The target is a STAS domain-containing protein from an Acidobacteriota bacterium.

Target sequence: MLLYNKYRKDGFDMAMMAAWLRVDGEHVVQDLQEAGGKLDTADGELVLDFSSVHRIDPSAVRAMETLAGAADEQSIKLVLRGVNVEIYKVLKLVKLARRFSFLT

Starting nanobody, numbered sequentially along the chain: QVQLVESGGGLVQAGGSLRLSCAASGSISSIDMWGWYRQAPGKQREVVATSASGRSPDYADSVKGRFTISRDNDKNTVDLQMNNLKPEDTADYYCRALVDVSRTYSESYWGQGTQVTVSS

Co-folded model of the target and the binder:
């Protein structure tokens, strides 16, 4: 699956070719934990593709908070791709949205 | 693990040409996208050209019409033909590859860079 199309804008940016991991809607917590293990191999940015994730529960929120903390410690920018409106609202409510960058 | 090695950099006079090459080696299933980046002294690294699988190449406005990216999927190489070089093209040039590790995970790699100096 080619991520370039989904992240391309009129200008270029580094996230266009960043490492990425697809988050499976059936295994959200497990895949977020795997993303944590990929932080040390990321080169400044890690893209998480949420396009198949329809909603997040409290355990997923907790996993995202843990991931954001780990990424901050390693100076890794987390970019969420394909987050739907429902998930975005949850992230705003729990004050996690500012910990991530968002792409459509 | 994948390693990227650039070659072809050097000193050239303004108006001249250089061809950069980058070869990938290691455990490679497929390379989704290649990029050439550059970093001039005291400046942020910027993208110069990209070649994504199944797409026309994209170029930064500053090099459009002068630079041509081309890839060879069989050899896992990418080239950058740089024509009509200008002093402002002076920079370290870096190759980057987005490699498919699995259907759900792609990893990004950088080369070590090759220096291009364009004198007046």
């Amino acid at each position: 699956m080619l991520l370039y199309n989904k992240y391309r804008k009129d200008g270029f940016d580094m996230a266009m070719m960043a490492a990425w991991l697809r988050v499976d809607g059936e295994h959200v917590v497990q895949d977020l934990q795997e993303a944590g293990g990929k932080l040390d191999t990321a080169d400044g940015e890690l893209v998480l593709d949420f396009s198949s994730v329809h909603r997040i529960d409290p355990s997923a929120v907790r996993a995202m908070e843990t991931l954001a903390g780990a990424a901050d410690e390693q100076s890794i920018k987390l970019v969420l791709r394909g987050v739907n409106v429902e998930i975005y609202k949850v992230l705003k409510l729990v004050k996690l949205a500012r910990r991530f960058s968002f792409l459509t | 693990q994948v390693q990227l090695v650039e070659s072809g950099g050097g000193l050239v006079q303004a108006g001249g040409s250089l061809r950069l090459s980058c070869a990938a080696s290691g455990s490679i299933s497929s390379i989704d996208m290649w990029g050439w980046y550059r970093q001039a002294p005291g400046k942020q690294r910027e993208v110069v050209a990209t070649s994504a699988s199944g797409r026309s190449p994209d170029y930064a406005d500053s090099v459009k019409g002068r630079f041509t990216i081309s890839r060879d999927n069989d050899k896992n190489t990418v080239d950058l033909q740089m024509n009509n070089l200008k002093p402002e093209d002076t920079a370290d040039y870096y190759c980057r590859a987005l490699v498919d590790v699995s259907r759900t995970y792609s990893e990004s790699y950088w080369g070590q860079g090759t220096q291009v100096t364009v004198s007046s």

All structures and binding effects here are model predictions, not experimental findings.

The first step, Trp34Arg+Arg96Gln+Ser108Gly, is predicted to bind worse than the starting nanobody. Before the swaps, binder Arg96 rests on target Met17 and binder Trp34 grazes it, while binder Ser108 hydrogen bonds to its backbone. The variant has no reliable placement on the target, and no one swap can be blamed.

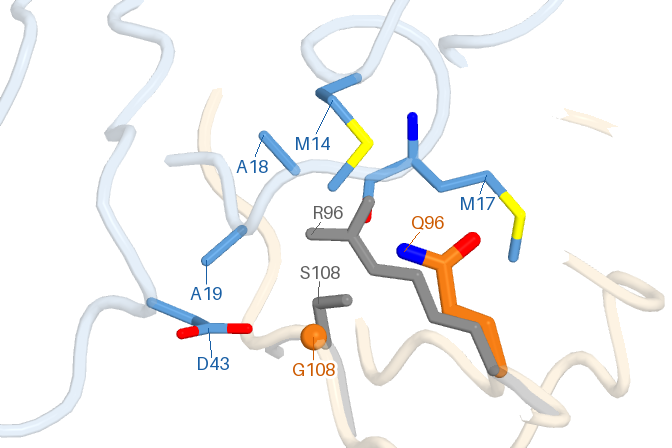
Ser108Gly and Arg96Gln near target Met17, Ala18 and Asp43, overlaid on the earlier pose, with old side chains gray, new ones orange and target residues blue. These views use one predicted model apiece and draw its polar contacts as dashes; the text goes by what most predictions agree on, which may be fewer bonds.

Arg96Phe alone also weakens predicted binding. The long, flexible CDR3 arginine lies against target Met17, and a rigid, uncharged ring may fit poorly there, though the variant's position is too uncertain to tell.

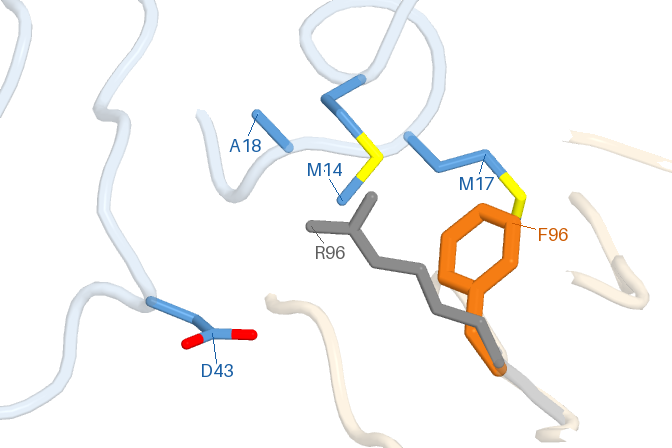
Arg96Phe near target Met14, Met17 and Asp43, overlaid on the earlier pose.

With Gly35Gln+Tyr105Gly, predicted binding is weaker. Binder Tyr105 covers target Trp20, Leu21 and Lys38, which glycine has no side chain to do. Glutamine adds bulk in CDR1 where Gly35 just reaches target Met17. Either swap could explain why no clear binding mode emerges.

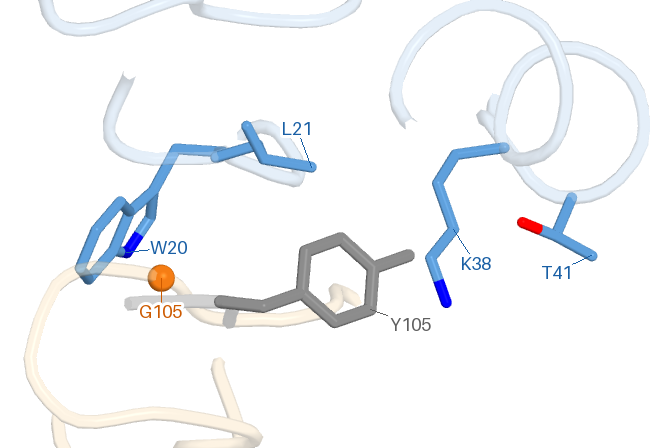
Tyr105Gly beside target Trp20, Leu21 and Lys38, overlaid on the earlier pose.

Tyr59Leu+Ser108Trp is predicted to bind worse. Binder Tyr59 only brushes target Phe12, whereas binder Ser108 sits against target Ala18 and bonds to the Met17 backbone. Tryptophan may be too large for that spot, but the complex is not modelled with confidence.

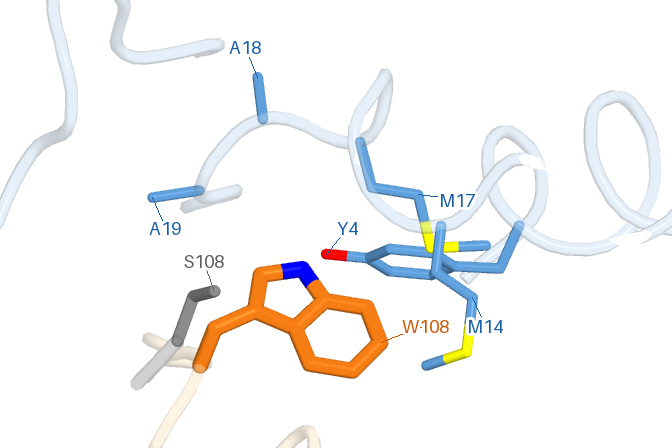
Ser108Trp near target Met17, Ala18 and Ala19.

Predicted binding is weaker for Ala52Met+Arg103Phe. In CDR2, Ala52 lies against target Tyr4, and in CDR3, Arg103 lightly touches target Trp20. Methionine might crowd the tyrosine, although the variant yields no dependable structure to show it.

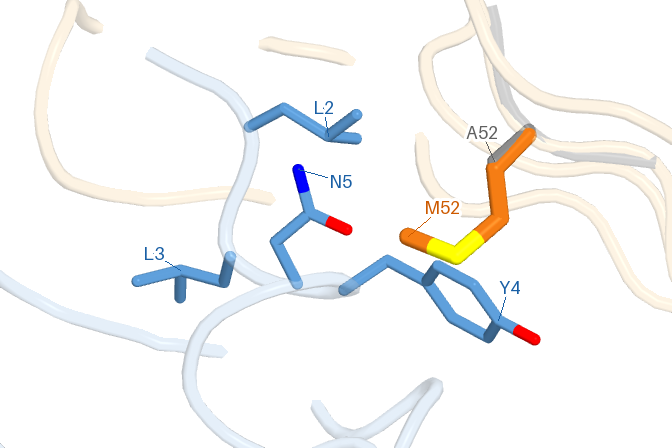
Ala52Met near target Leu3, Tyr4 and Asn5, overlaid on the earlier pose.

Thr104Phe+Tyr105Asp+Ser108Trp is predicted to bind worse. All three swaps fall where CDR3 runs along a target strand, with binder Thr104 pairing its backbone with target Arg22. The variant's placement is uncertain, but a charged aspartate seems a poor substitute for a ring lying on target Trp20 and Leu21.

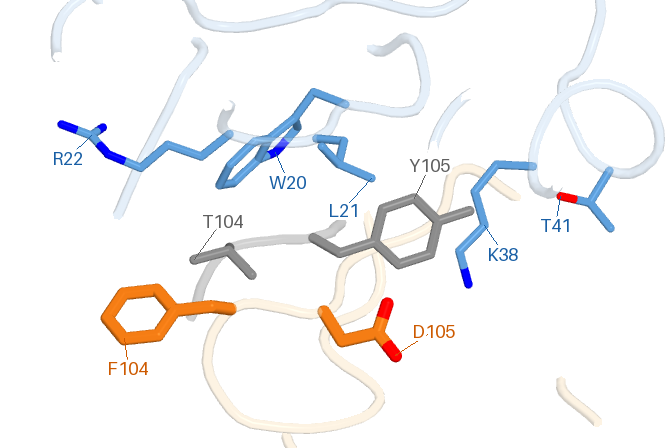
Thr104Phe and Tyr105Asp near target Trp20, Leu21 and Arg22, overlaid on the earlier pose.

Tyr105Val by itself gives weaker predicted binding, and no well-defined complex. Valine is hydrophobic and suits strands, but it is probably too short to span target Trp20, Leu21 and Lys38 as tyrosine does.

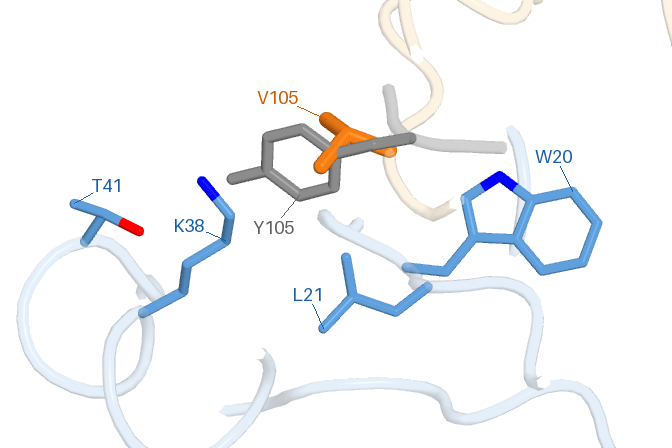
Tyr105Val beside target Trp20, Leu21 and Lys38.

Met33Trp is predicted to bind worse. This CDR1 methionine nestles among target Tyr4, Met16 and Met17. The tryptophan variant cannot be placed reliably, perhaps because its broad ring needs more room.

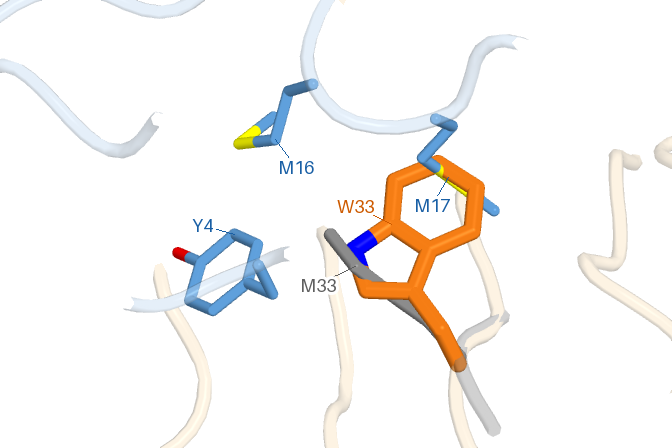
Met33Trp near target Tyr4, Met16 and Met17, overlaid on the earlier pose.

For Ser106Leu, predicted binding is weaker, so the starting nanobody remains the best design so far. Binder Ser106 lies against target Trp20, pairs backbones with it and makes a further hydrogen bond to it. Leucine leaves the binding mode unresolved and may be too bulky for such close quarters.

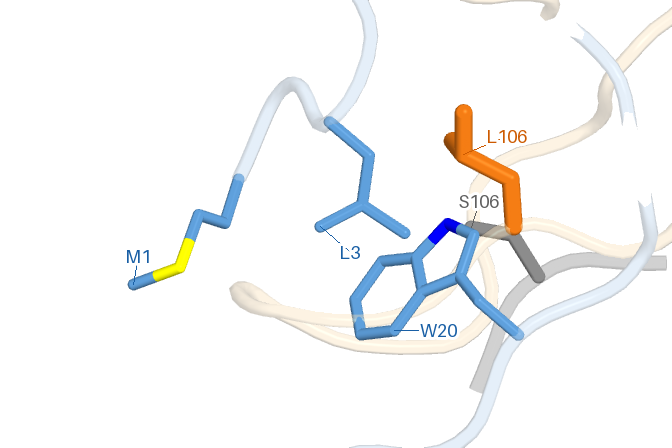
Ser106Leu near target Leu3 and Trp20, overlaid on the earlier pose.

Asp100Gln+Ser106Ala is predicted to bind better and becomes the best design so far. Binder Ala106 keeps the backbone pairing and packing with target Trp20 without serine's extra hydrogen bond, suggesting that small size matters more than the hydroxyl. Binder residue 100 trades a faint contact with target Met1 for one with Trp20. The gain belongs to the pair, and comes despite binder Arg103 nearing the like charge of target Arg22.

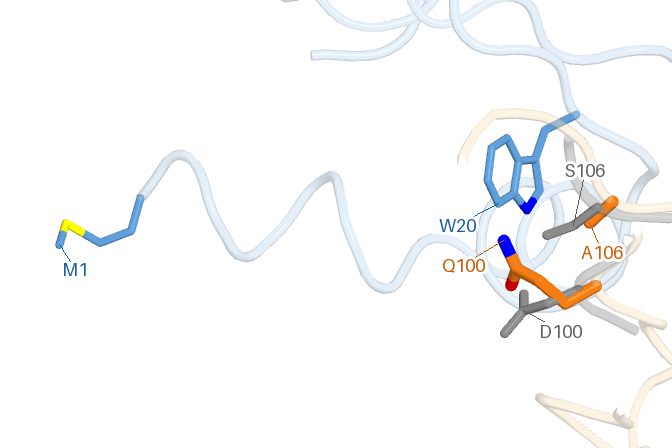
Ser106Ala and Asp100Gln with target Met1 and Trp20.

Adding Val101Leu makes predicted binding stronger, and the swap is kept. Neither side chain at this CDR3 position touches the target consistently, so the effect is probably indirect. The nanobody shifts, its Asp32 gains a hydrogen bond to target Trp20, and its Arg103 is no longer close to target Arg22.

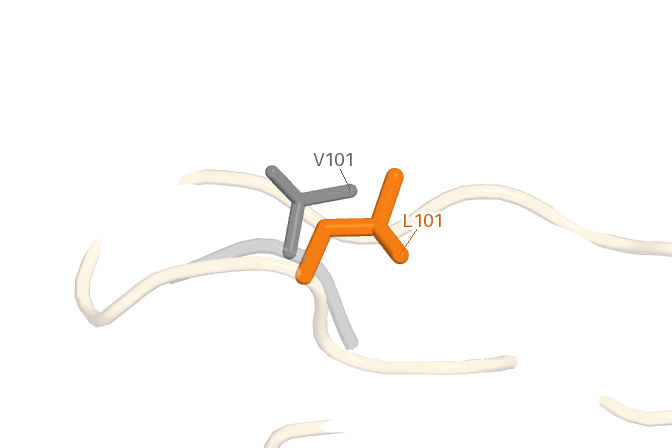
Val101Leu, with no target residue near enough to draw.

Asp32Glu+Glu107Ile is predicted to bind far worse than the best design so far. Binder Asp32 hydrogen bonds to target Trp20, and binder Glu107 to target Thr41. The longer glutamate may misplace the first bond, and isoleucine's side chain cannot make the second. The variant finds no convincing position.

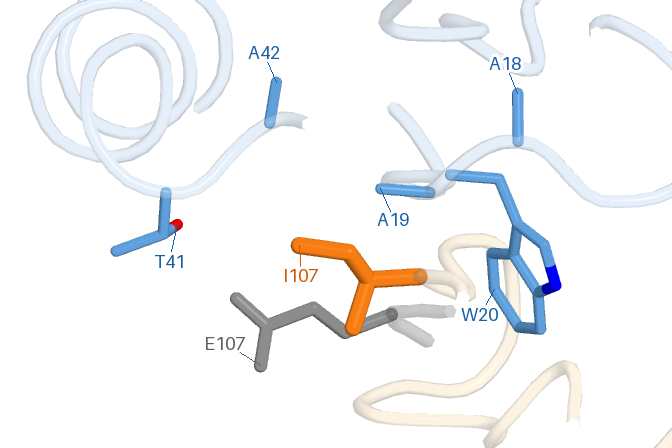
Glu107Ile near target Trp20 and Thr41, overlaid on the earlier pose.

Predicted binding is much weaker with Arg55Trp+Gln100Met+Tyr105Asp. Beforehand, binder Arg55 skims target Tyr4 and Met16, binder Gln100 rests on target Trp20, and binder Tyr105 contacts target Leu21 and Lys38 and hydrogen bonds to Thr41. No trustworthy complex results. Losing the tyrosine is a plausible cause, given the earlier swaps there.

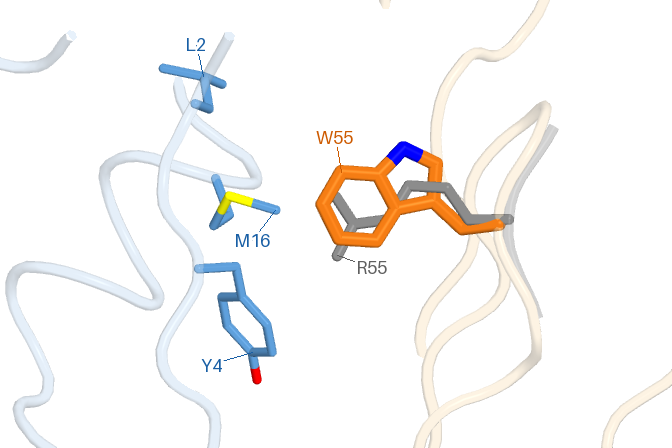
Arg55Trp near target Tyr4 and Met16, overlaid on the earlier pose.

Ser29Arg+Trp34Met+Thr104Arg is predicted to bind better, and all three swaps are carried forward. Binder Arg104 keeps threonine's backbone pairing with target Arg22, adds another hydrogen bond to that backbone, and forms salt bridges with Asp31 and Glu34 on a target helix. A long, positive side chain suits this acidic pair and probably helps, though the step does not isolate it. Binder Arg29 and Met34 make no lasting target contact. The nanobody also shifts, with its Met33 moving from target Met17 to Met14.

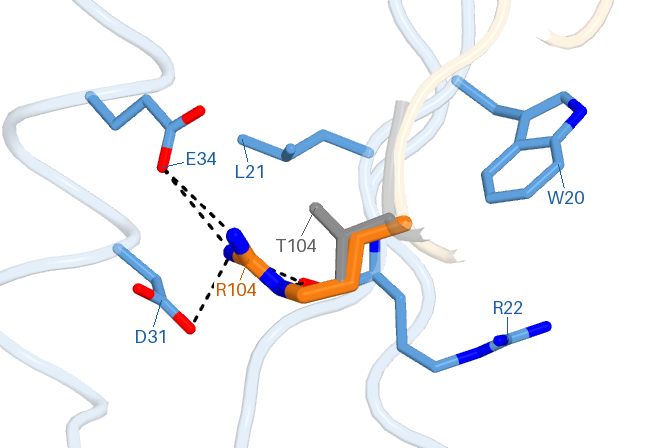
Thr104Arg with target Arg22, Asp31 and Glu34.

Ala52Val+Arg55Asp is predicted to bind far worse than the new best design so far. Binder Arg55 now forms a salt bridge with target Asp13, which an aspartate would tend to repel, and binder Ala52 grazes target Met14. Neither replacement holds a target contact. As the nanobody moves, its Asp32 loses the bond to target Trp20, and its Met33 and Val47 leave target Met14 and Ala15.

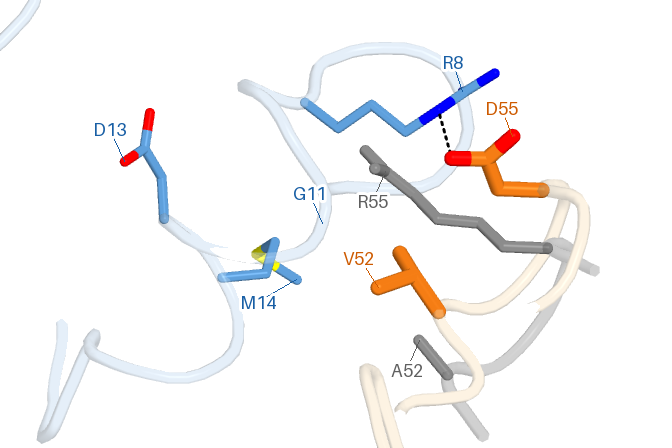
Arg55Asp and Ala52Val near target Arg8, Asp13 and Met14.

With Met33Ala+Gly35Ser, predicted binding is stronger, and both swaps stay. Binder residue 33 gives up its packing on target Met14, and both new side chains lightly touch target Met16. Binder Val47 takes over the Met14 contact, while binder Tyr37 and Arg96 switch their hydrogen bonds from the backbone of target Ala15 to that of Met16. Small CDR1 side chains may let this target loop settle against the framework.

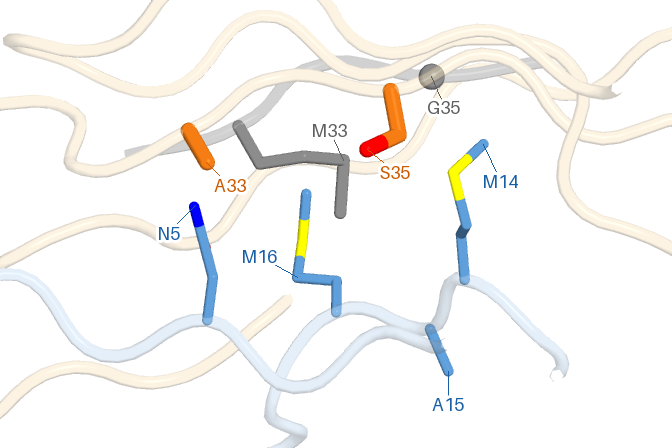
Met33Ala and Gly35Ser near target Met14, Ala15 and Met16.

The best design overall carries Ser29Arg+Met33Ala+Trp34Met+Gly35Ser+Asp100Gln+Val101Leu+Thr104Arg+Ser106Ala. It is predicted to bind far better than the start, with a confidently modelled interface.

Final nanobody: QVQLVESGGGLVQAGGSLRLSCAASGSIRSIDAMSWYRQAPGKQREVVATSASGRSPDYADSVKGRFTISRDNDKNTVDLQMNNLKPEDTADYYCRALVQLSRRYAESYWGQGTQVTVSS

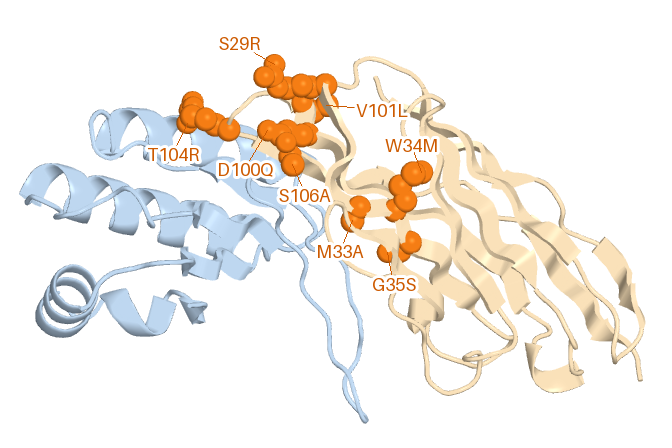
The final complex, with the target pale blue, the binder pale orange and side chains that differ from the start as orange spheres.

For this target, the predictions favor a CDR3 that pairs with the strand edge, with binder positions 104, 106 and 108 bonding backbone to backbone with target Arg22, Trp20 and Ala18. The preferred side chains are arginine at 104 for target Asp31 and Glu34, tyrosine at 105 for target Trp20, Leu21 and Lys38, alanine at 106 and serine at 108. Binder Asp32, Leu98 and Gln100 surround target Trp20, and binder Glu107 bonds to target Thr41.

Along the target's methionine-rich loop, the predictions favor small residues at binder positions 33 and 35, with Val47 against target Met14 and Tyr37 and Arg96 bonding to the target Met16 backbone. Binder Arg96 and Trp110 also engage target Asp43, and binder Arg55 ends up against target Leu3 and Tyr7.

The clearest things to avoid, each tested alone, are tryptophan at binder position 33, phenylalanine at 96, valine at 105 and leucine at 106. Larger residues at 52 and 108, an acid at 55 and changes to Asp32 or Glu107 also look unfavorable, but are only tested in combination.